# Editing a helical minibinder against a CBS domain-containing protein

The starting design was a 74-residue minibinder that lay with its third and fourth helices against a CBS domain-containing protein from Bacteria candidate phyla.

Target sequence: MKRGGAVMTEFDDRAQDIEDELQEVRGALLDDTIATLGPAEPICMAPTATVEEAIARMLERRQACVLVVDGDGRLTGILTERDVLMRVAGAGREPRRTVLRDVMTPNPEALTAGHRVAYAVHCMSVAGFRTVPLVDAERRPIGVVTVSDVIRWLAQLFPEAVLNLPPGDTLKHPHEMDAG

Starting binder: MSEKKEKELEERKEKMARFEKIYKEIKEKGREYLKEVYKRFTKKEKLEFLYFLLNSGSYDQILIDFLTLIIEEQ

Co-folded model of the target and the binder:
Amino acid sequence: MKRGGAVMTEFDDRAQDIEDELQEVRGALLDDTIATLGPAEPICMAPTATVEEAIARMLERRQACVLVVDGDGRLTGILTERDVLMRVAGAGREPRRTVLRDVMTPNPEALTAGHRVAYAVHCMSVAGFRTVPLVDAERRPIGVVTVSDVIRWLAQLFPEAVLNLPPGDTLKHPHEMDAG
Amino acid sequence: MSEKKEKELEERKEKMARFEKIYKEIKEKGREYLKEVYKRFTKKEKLEFLYFLLNSGSYDQILIDFLTLIIEEQ
Repeated sequence: MKRGGAVMTEFDDRAQDIEDELQEVRGALLDDTIATLGPAEPICMAPTATVEEAIARMLERRQACVLVVDGDGRLTGILTERDVLMRVAGAGREPRRTVLRDVMTPNPEALTAGHRVAYAVHCMSVAGFRTVPLVDAERRPIGVVTVSDVIRWLAQLFPEAVLNLPPGDTLKHPHEMDAG
Repeated sequence: MSEKKEKELEERKEKMARFEKIYKEIKEKGREYLKEVYKRFTKKEKLEFLYFLLNSGSYDQILIDFLTLIIEEQ
């Protein structure tokens, strides 16, 4: 935030503002934890549950995935909307008769809420995951984070970036003055 | 709207159109081309392209890869 103090030339202000803002983006990614993304409560289901049931839960909760857990509540799999499209509908399987174990991604990589946002972004980049499950020390699901969560979080940190849409769409953040 | 604000909006439209073309090229050519683009971008272009990606609503692998390049920069 640059307010009050020194008077600077337009060139100096612009160069410093751009460098500061890029560093703030990088700093937030490196320093903030996944907990700050506001991870959604996970949908947990048994491996014997049907894809039909998983679809119903995803639609009800407006979530893009379900996590599959064993009898001890430990994470054993993930099924995403894309998996349903590719492995169920696209494969000619009937959701009512297909169990999660048969179409899920088994033993997905999972993170903790204390991991840094940058680490989640790295996992999404390298492995191509759009959804990262979060677990506790016992590997029990505590949340999920998605690419959309990272984007929403980043947009909230830098609202001016989001509000600078093509002409006619937005001019400023709505009447809410960022009072906190 | 003032003539100055009109000119600034037109310049932004031209910049967004350029970024749309670059984005399409990245989709065609892949991740290694994205890295080349990133190396050639000024700091201003890096930030502005990030804002373009955030506003595009695509939420795709390109945005994630671009964030990774920002994270890894020095």

Binder helix 3 ran past target I18, L22 and V25 toward I151 and L154. Helix 4 packed against target L29, V121, M124 and V147, and hydrogen-bonded to S125 and R26. Every structure and outcome here was predicted, with no binding measurements involved.

Each variant was compared with the template, meaning the best design at that point. Edited positions always belong to the binder.

## 1. Positions 54 and 64

The first variant combined L to E at position 54 with I to Y at position 64. The leucine had touched target I151 and L154, and the isoleucine target M124, S125 and V147. The pair was predicted to be strongly deleterious.

The binder sat differently, with its E54 hydrogen-bonding to target S148 and its Y64 reaching the backbone of target F129 and R130. These new bonds probably could not repay the disturbed hydrophobic packing.

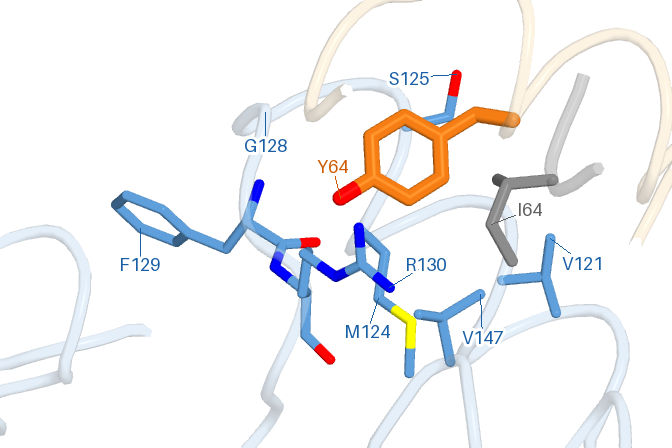
I to Y at position 64 near target M124, S125 and R130, with the old side chain gray, the new one orange and target residues blue. Throughout, dashed lines are the polar contacts of just the one model drawn; the text counts only contacts that most of the models share.

## 2. Positions 55, 63 and 68

Next came N to V at position 55, L to I at position 63 and T to Y at position 68. The asparagine had hydrogen-bonded to the target A161 backbone, the leucine had touched target I151, and the threonine had bonded to target S125. Predicted to be beneficial, this variant became the template.

In a shifted pose, binder Y68 covered target H122, S125 and V126, binder I63 kept target I151, and binder V55 only grazed target L165. Broader aromatic packing may have outweighed the lost hydrogen bonds, though no edit was isolated.

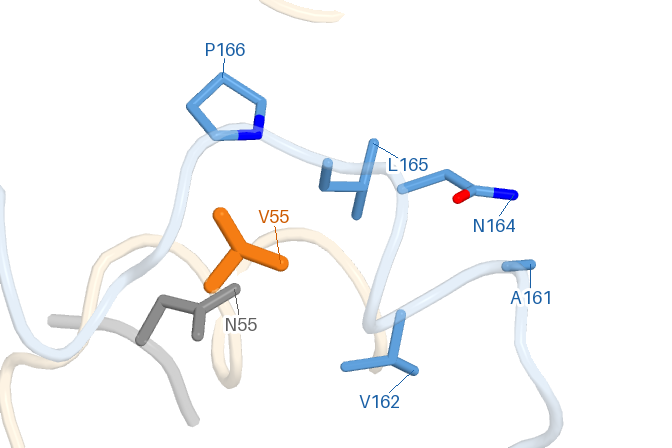
N to V at position 55, beside target A161, V162 and L165.

## 3. Positions 54 and 73

L to A at position 54 shortened a side chain resting on target L154, A155 and F158, while E to L at position 73 replaced a residue whose backbone bonded to target R26. The result was predicted to be deleterious.

The alanine lost target A155, and the new leucine made no lasting contact. Either thinner packing or the missing bond could have been responsible.

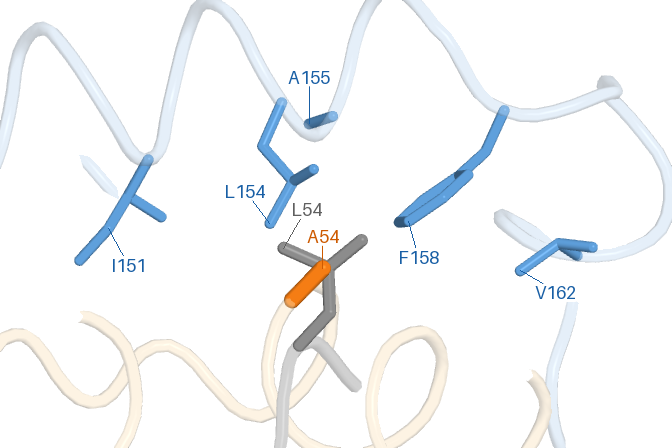
L to A at position 54, with target L154, A155 and F158.

## 4. Positions 56 and 71

This variant carried S to E at position 56, which had no stable contact, and I to D at position 71, which had packed against target L29, A118 and V121. Together they were predicted to be deleterious.

Both new side chains merely brushed the target, and binder positions 71 and 73 lost their backbone bonds to target R26. A short, charged aspartate was probably a poor match for that nonpolar patch.

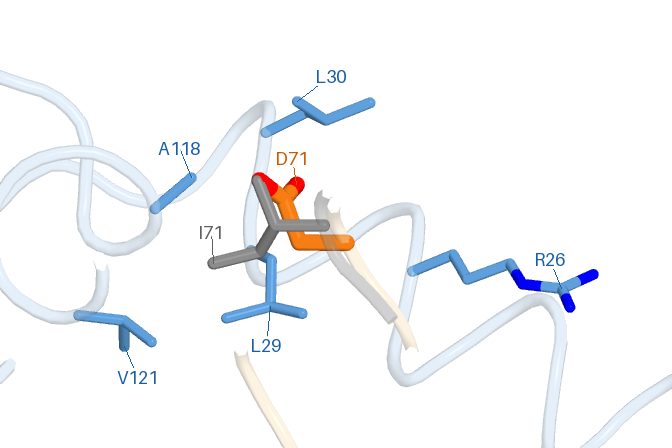
I to D at position 71, among target R26, L29, A118 and V121.

## 5. Positions 2, 16 and 56

S to I at position 2, M to V at position 16 and S to I at position 56 all replaced residues without a consistent target partner. Their combined effect was predicted to be neutral, and the template stayed.

Binder I56 gained packing against target T170 and M177, but extra contact at this edge apparently added little.

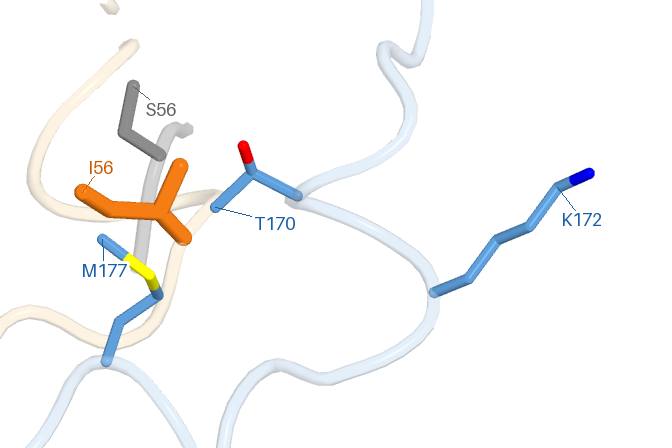
S to I at position 56, near target T170, K172 and M177.

## 6. Positions 51, 59 and 67

Here the edits were Y to Q at position 51, Y to F at position 59 and L to D at position 67. Binder Y51 had touched target F158, binder Y59 target R130, S148, I151 and E176, and binder L67 target L154. This set was predicted to be severely deleterious.

No reliable binding arrangement emerged, so contacts could not explain the loss. Placing a carboxylate against target L154 was one plausible cause.

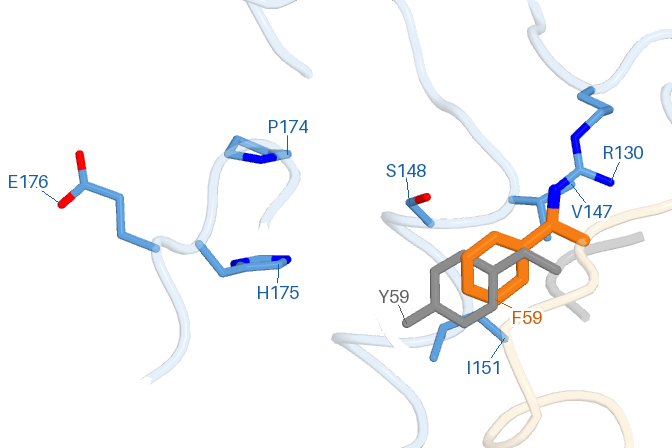
Y to F at position 59, with target R130, I151 and E176.

## 7. Positions 50, 54 and 64

L to F at position 50 and L to D at position 54 altered the leucines facing target L154 and F158. Alongside them, I to L at position 64 altered the contact with target M124, S125, V147 and V150. The prediction was strongly deleterious.

The binder could not be placed with confidence. As in variant 1, an acid at position 54 was a suspect, since burying a charge means stripping away its water.

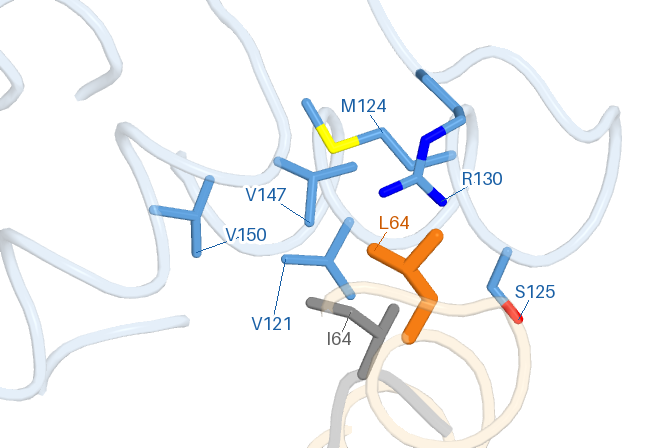
I to L at position 64, beside target M124, V147 and V150.

## 8. Positions 31, 54 and 71

R to T at position 31 came with L to I at position 54 and I to L at position 71. The arginine had bonded to the target S125 backbone, while the other two sat on the target's L154 and L29 patches respectively. The combination was predicted to be deleterious.

The pose shifted and the threonine made no lasting contact, probably for lack of reach. Binder I54 kept its partners, while binder L71 traded target V121 for L30, so altered shape may also have mattered.

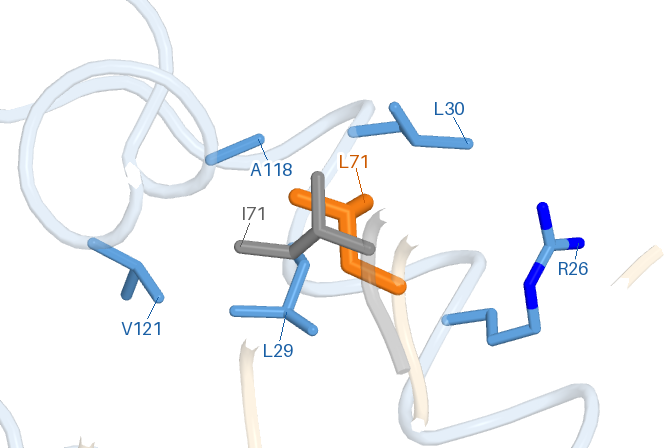
I to L at position 71, near target L29, L30 and V121.

## 9. Positions 55 and 63

V to F at position 55 and I to F at position 63 enlarged residues that had, respectively, grazed target L165 and packed against target I151. These edits were predicted to be deleterious.

The rings added packing with target L165 and L154, but binder L47 and L50 both lost target F158. The extra bulk may have eased helix 3 out of its seat.

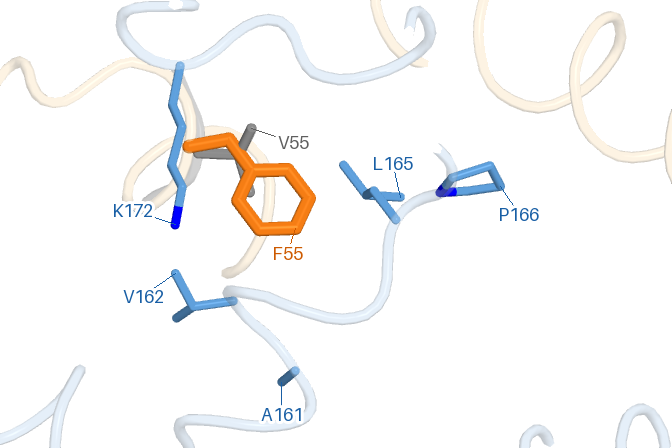
V to F at position 55, with target V162, L165 and P166.

## 10. Positions 31 and 60

R to K at position 31 and D to E at position 60 both preserved charge. The arginine had bonded to the target S125 backbone, and the aspartate had only skimmed target R130. The pair was predicted to be beneficial and was carried into the template.

With a shift in pose, binder E60 formed a salt bridge with target R130, hydrogen-bonded to target S148 and packed against target V147 and I151. Glutamate's extra methylene probably supplied the reach. Binder K31 kept the backbone bond and added one to the target S125 side chain, so either edit may have helped.

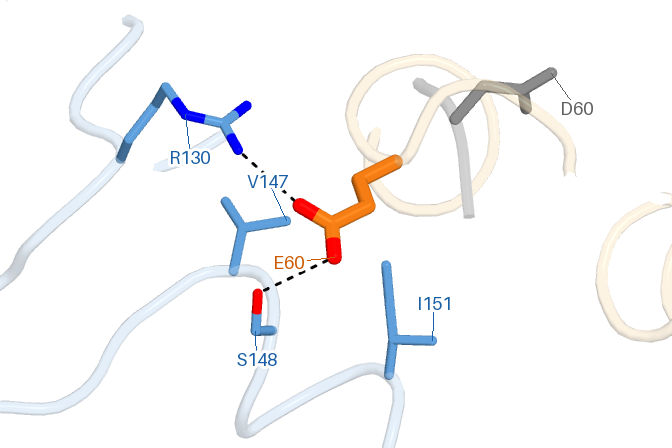
D to E at position 60, among target R130, V147, S148 and I151.

## 11. Positions 46 and 70

K to Y at position 46 and I to Y at position 70 changed two neighbours of target L22, the isoleucine also contacting target R26. The variant was predicted to be deleterious.

Both tyrosines touched target L22, but the binder moved, and its positions 70, 71 and 73 lost their backbone bonds to target R26. Accommodating the rings likely displaced the end of helix 4.

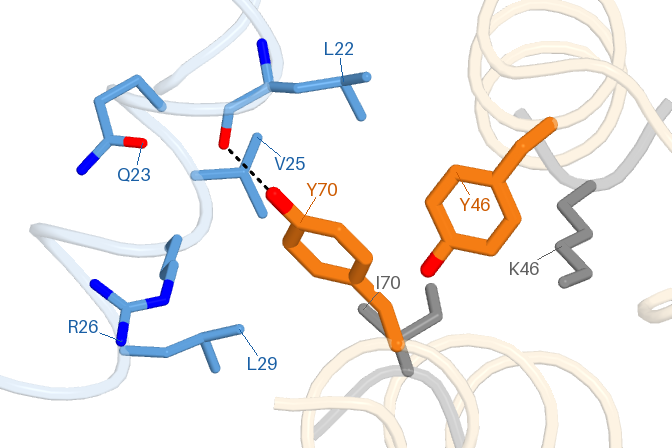
I to Y at position 70 and K to Y at position 46, near target L22, V25 and R26.

## 12. Positions 2 and 3

S to I at position 2 and E to N at position 3 changed the binder's N-terminus, which had no persistent target contact. The prediction was neutral, leaving the template in place.

Although the pose shifted, neither new residue engaged the target, which probably explained the indifference.

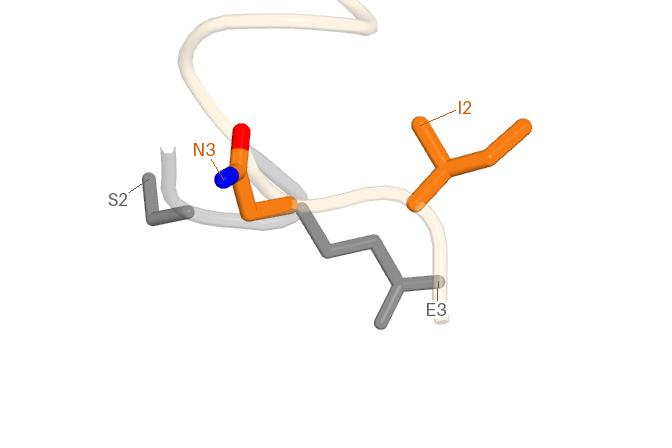
S to I at position 2 and E to N at position 3, with the old binder laid onto the new pose and no target residue close enough to draw.

## 13. Positions 47, 60 and 65

The edits were L to V at position 47, E to I at position 60 and D to A at position 65. The leucine had touched target I18 and E21, the glutamate had paired with target R130, and the aspartate had bonded to target S125. Together they were predicted to be highly deleterious.

Binder V47 and I60 still packed in the shifted pose, but the salt bridge vanished, as did hydrogen bonds to target S148, S125 and M124. Hydrophobic contact apparently could not replace this polar network.

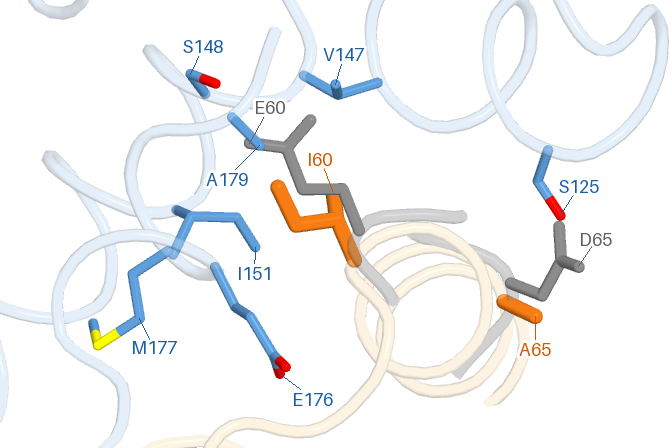
E to I at position 60 and D to A at position 65, with target S125, V147 and I151.

## 14. Positions 2, 9 and 16

S to I at position 2, L to R at position 9 and M to V at position 16 involved residues with no steady hold on the target in the template. They were predicted to be neutral and were not kept.

The pose moved, but none of the replacements found a partner, suggesting that helix 1 contributed little directly.

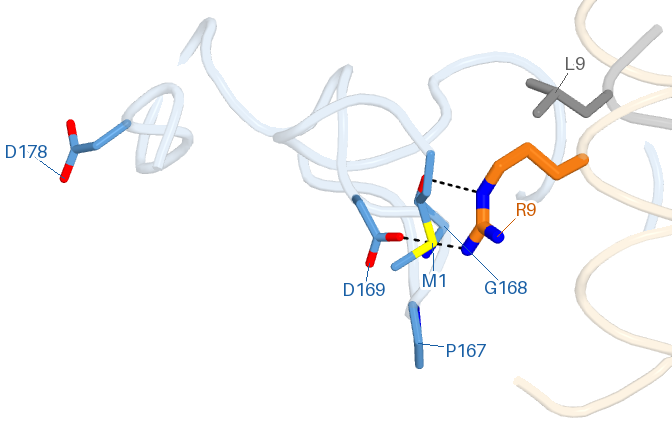
L to R at position 9, with target P167, D169 and D178.

## 15. Positions 46, 50 and 65

This variant joined K to F at position 46, L to M at position 50 and D to A at position 65. The original residues had contacted target L22, L154 and S125 respectively. Its effect was predicted to be strongly deleterious.

There was no trustworthy pose to interpret. The alanine was shared with variant 13, which hinted that the bond to target S125 mattered without establishing it.

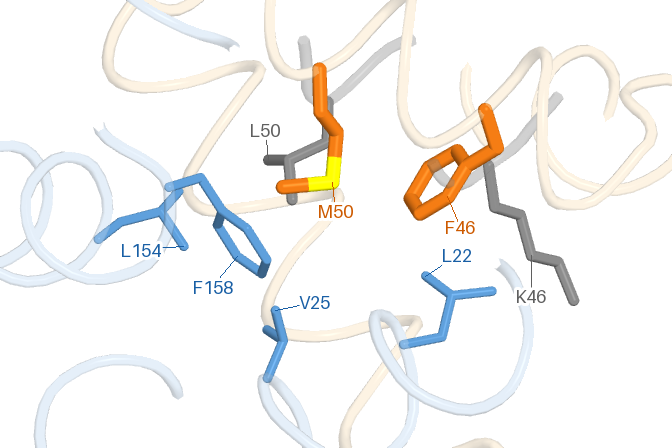
L to M at position 50 and K to F at position 46, near target L22, V25, L154 and F158.

## 16. Positions 12, 43 and 47

R to E at position 12 accompanied K to S at position 43 and L to V at position 47. The arginine had lacked a stable partner, the lysine had formed a salt bridge with target E19, and the leucine had touched target I18 and E21. The set was predicted to be neutral, so the template stood.

In a shifted pose, the serine hydrogen-bonded to target E19, and the valine kept the leucine's partners while adding target L22. This tolerance suggested that the loss in variant 13 came mainly from position 60, position 65 or both.

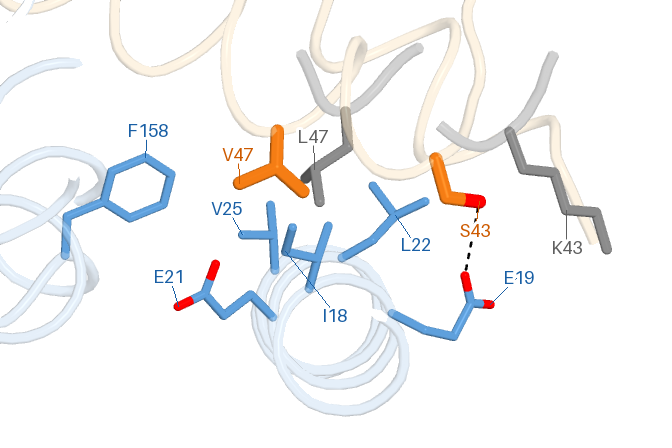
L to V at position 47 and K to S at position 43, beside target I18, E19, E21 and L22.

## 17. Positions 12, 60 and 67

R to L at position 12, which had no regular contact, was combined with E to M at position 60 and L to K at position 67. The glutamate had engaged target R130 and S148, and the leucine target L29 and L154. The variant was predicted to be severely deleterious.

No dependable pose was found. Removing the salt bridge and putting a charge between two target leucines were both plausible causes.

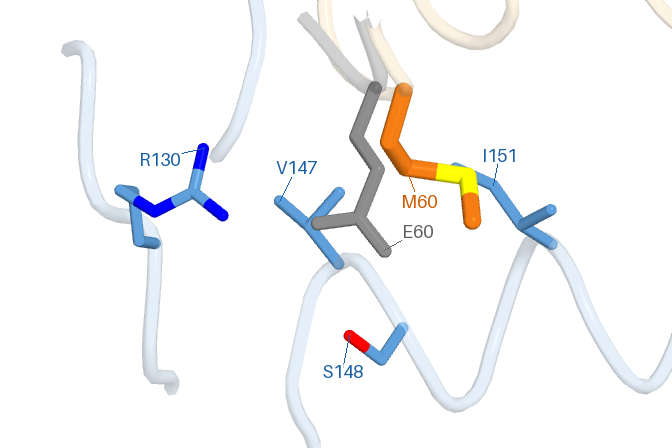
E to M at position 60, with the variant laid onto the template's pose beside target R130, S148 and I151.

## What this target wants from a binder

The best design overall was variant 10: MSEKKEKELEERKEKMARFEKIYKEIKEKGKEYLKEVYKRFTKKEKLEFLYFLLVSGSYEQIIIDFLYLIIEEQ

It carried R to K at position 31, N to V at position 55, D to E at position 60, L to I at position 63 and T to Y at position 68. It was predicted to improve on the start, with a confidently modelled interface.

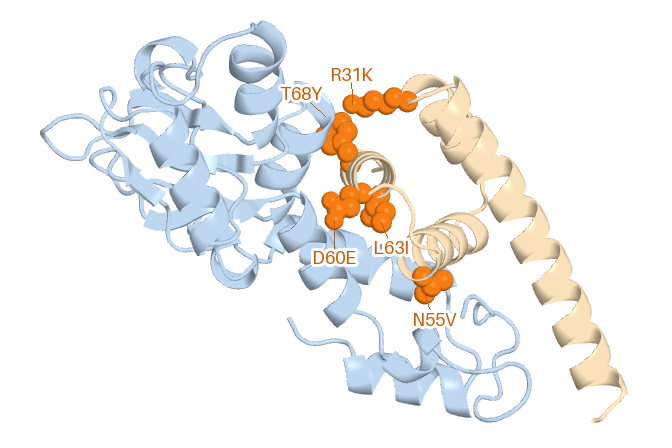
The final complex, with the target pale blue, the binder pale orange and side chains that differ from the start as orange spheres.

The predictions favored an aliphatic centre on helices 3 and 4: binder L50, L54 and L67 around target L154, binder I63 and I64 against target I151 and M124 respectively, and binder I70 and I71 near target L22 and L29. Around it, they favored a glutamate at position 60 reaching target R130, binder K31 and D65 bonding to target S125, and binder Y68 lying over target H122 and V126.

The changes to avoid were charges at binder positions 54, 67 and 71, added aromatic bulk at 46, 50, 55, 63, 64 and 70, and anything that broke the bonds to target R26, S125 or R130. Because edits came in groups, these assignments remained inferences. The tested edits at the N-terminus, in helix 1 and at position 43 were tolerated but brought no predicted gain.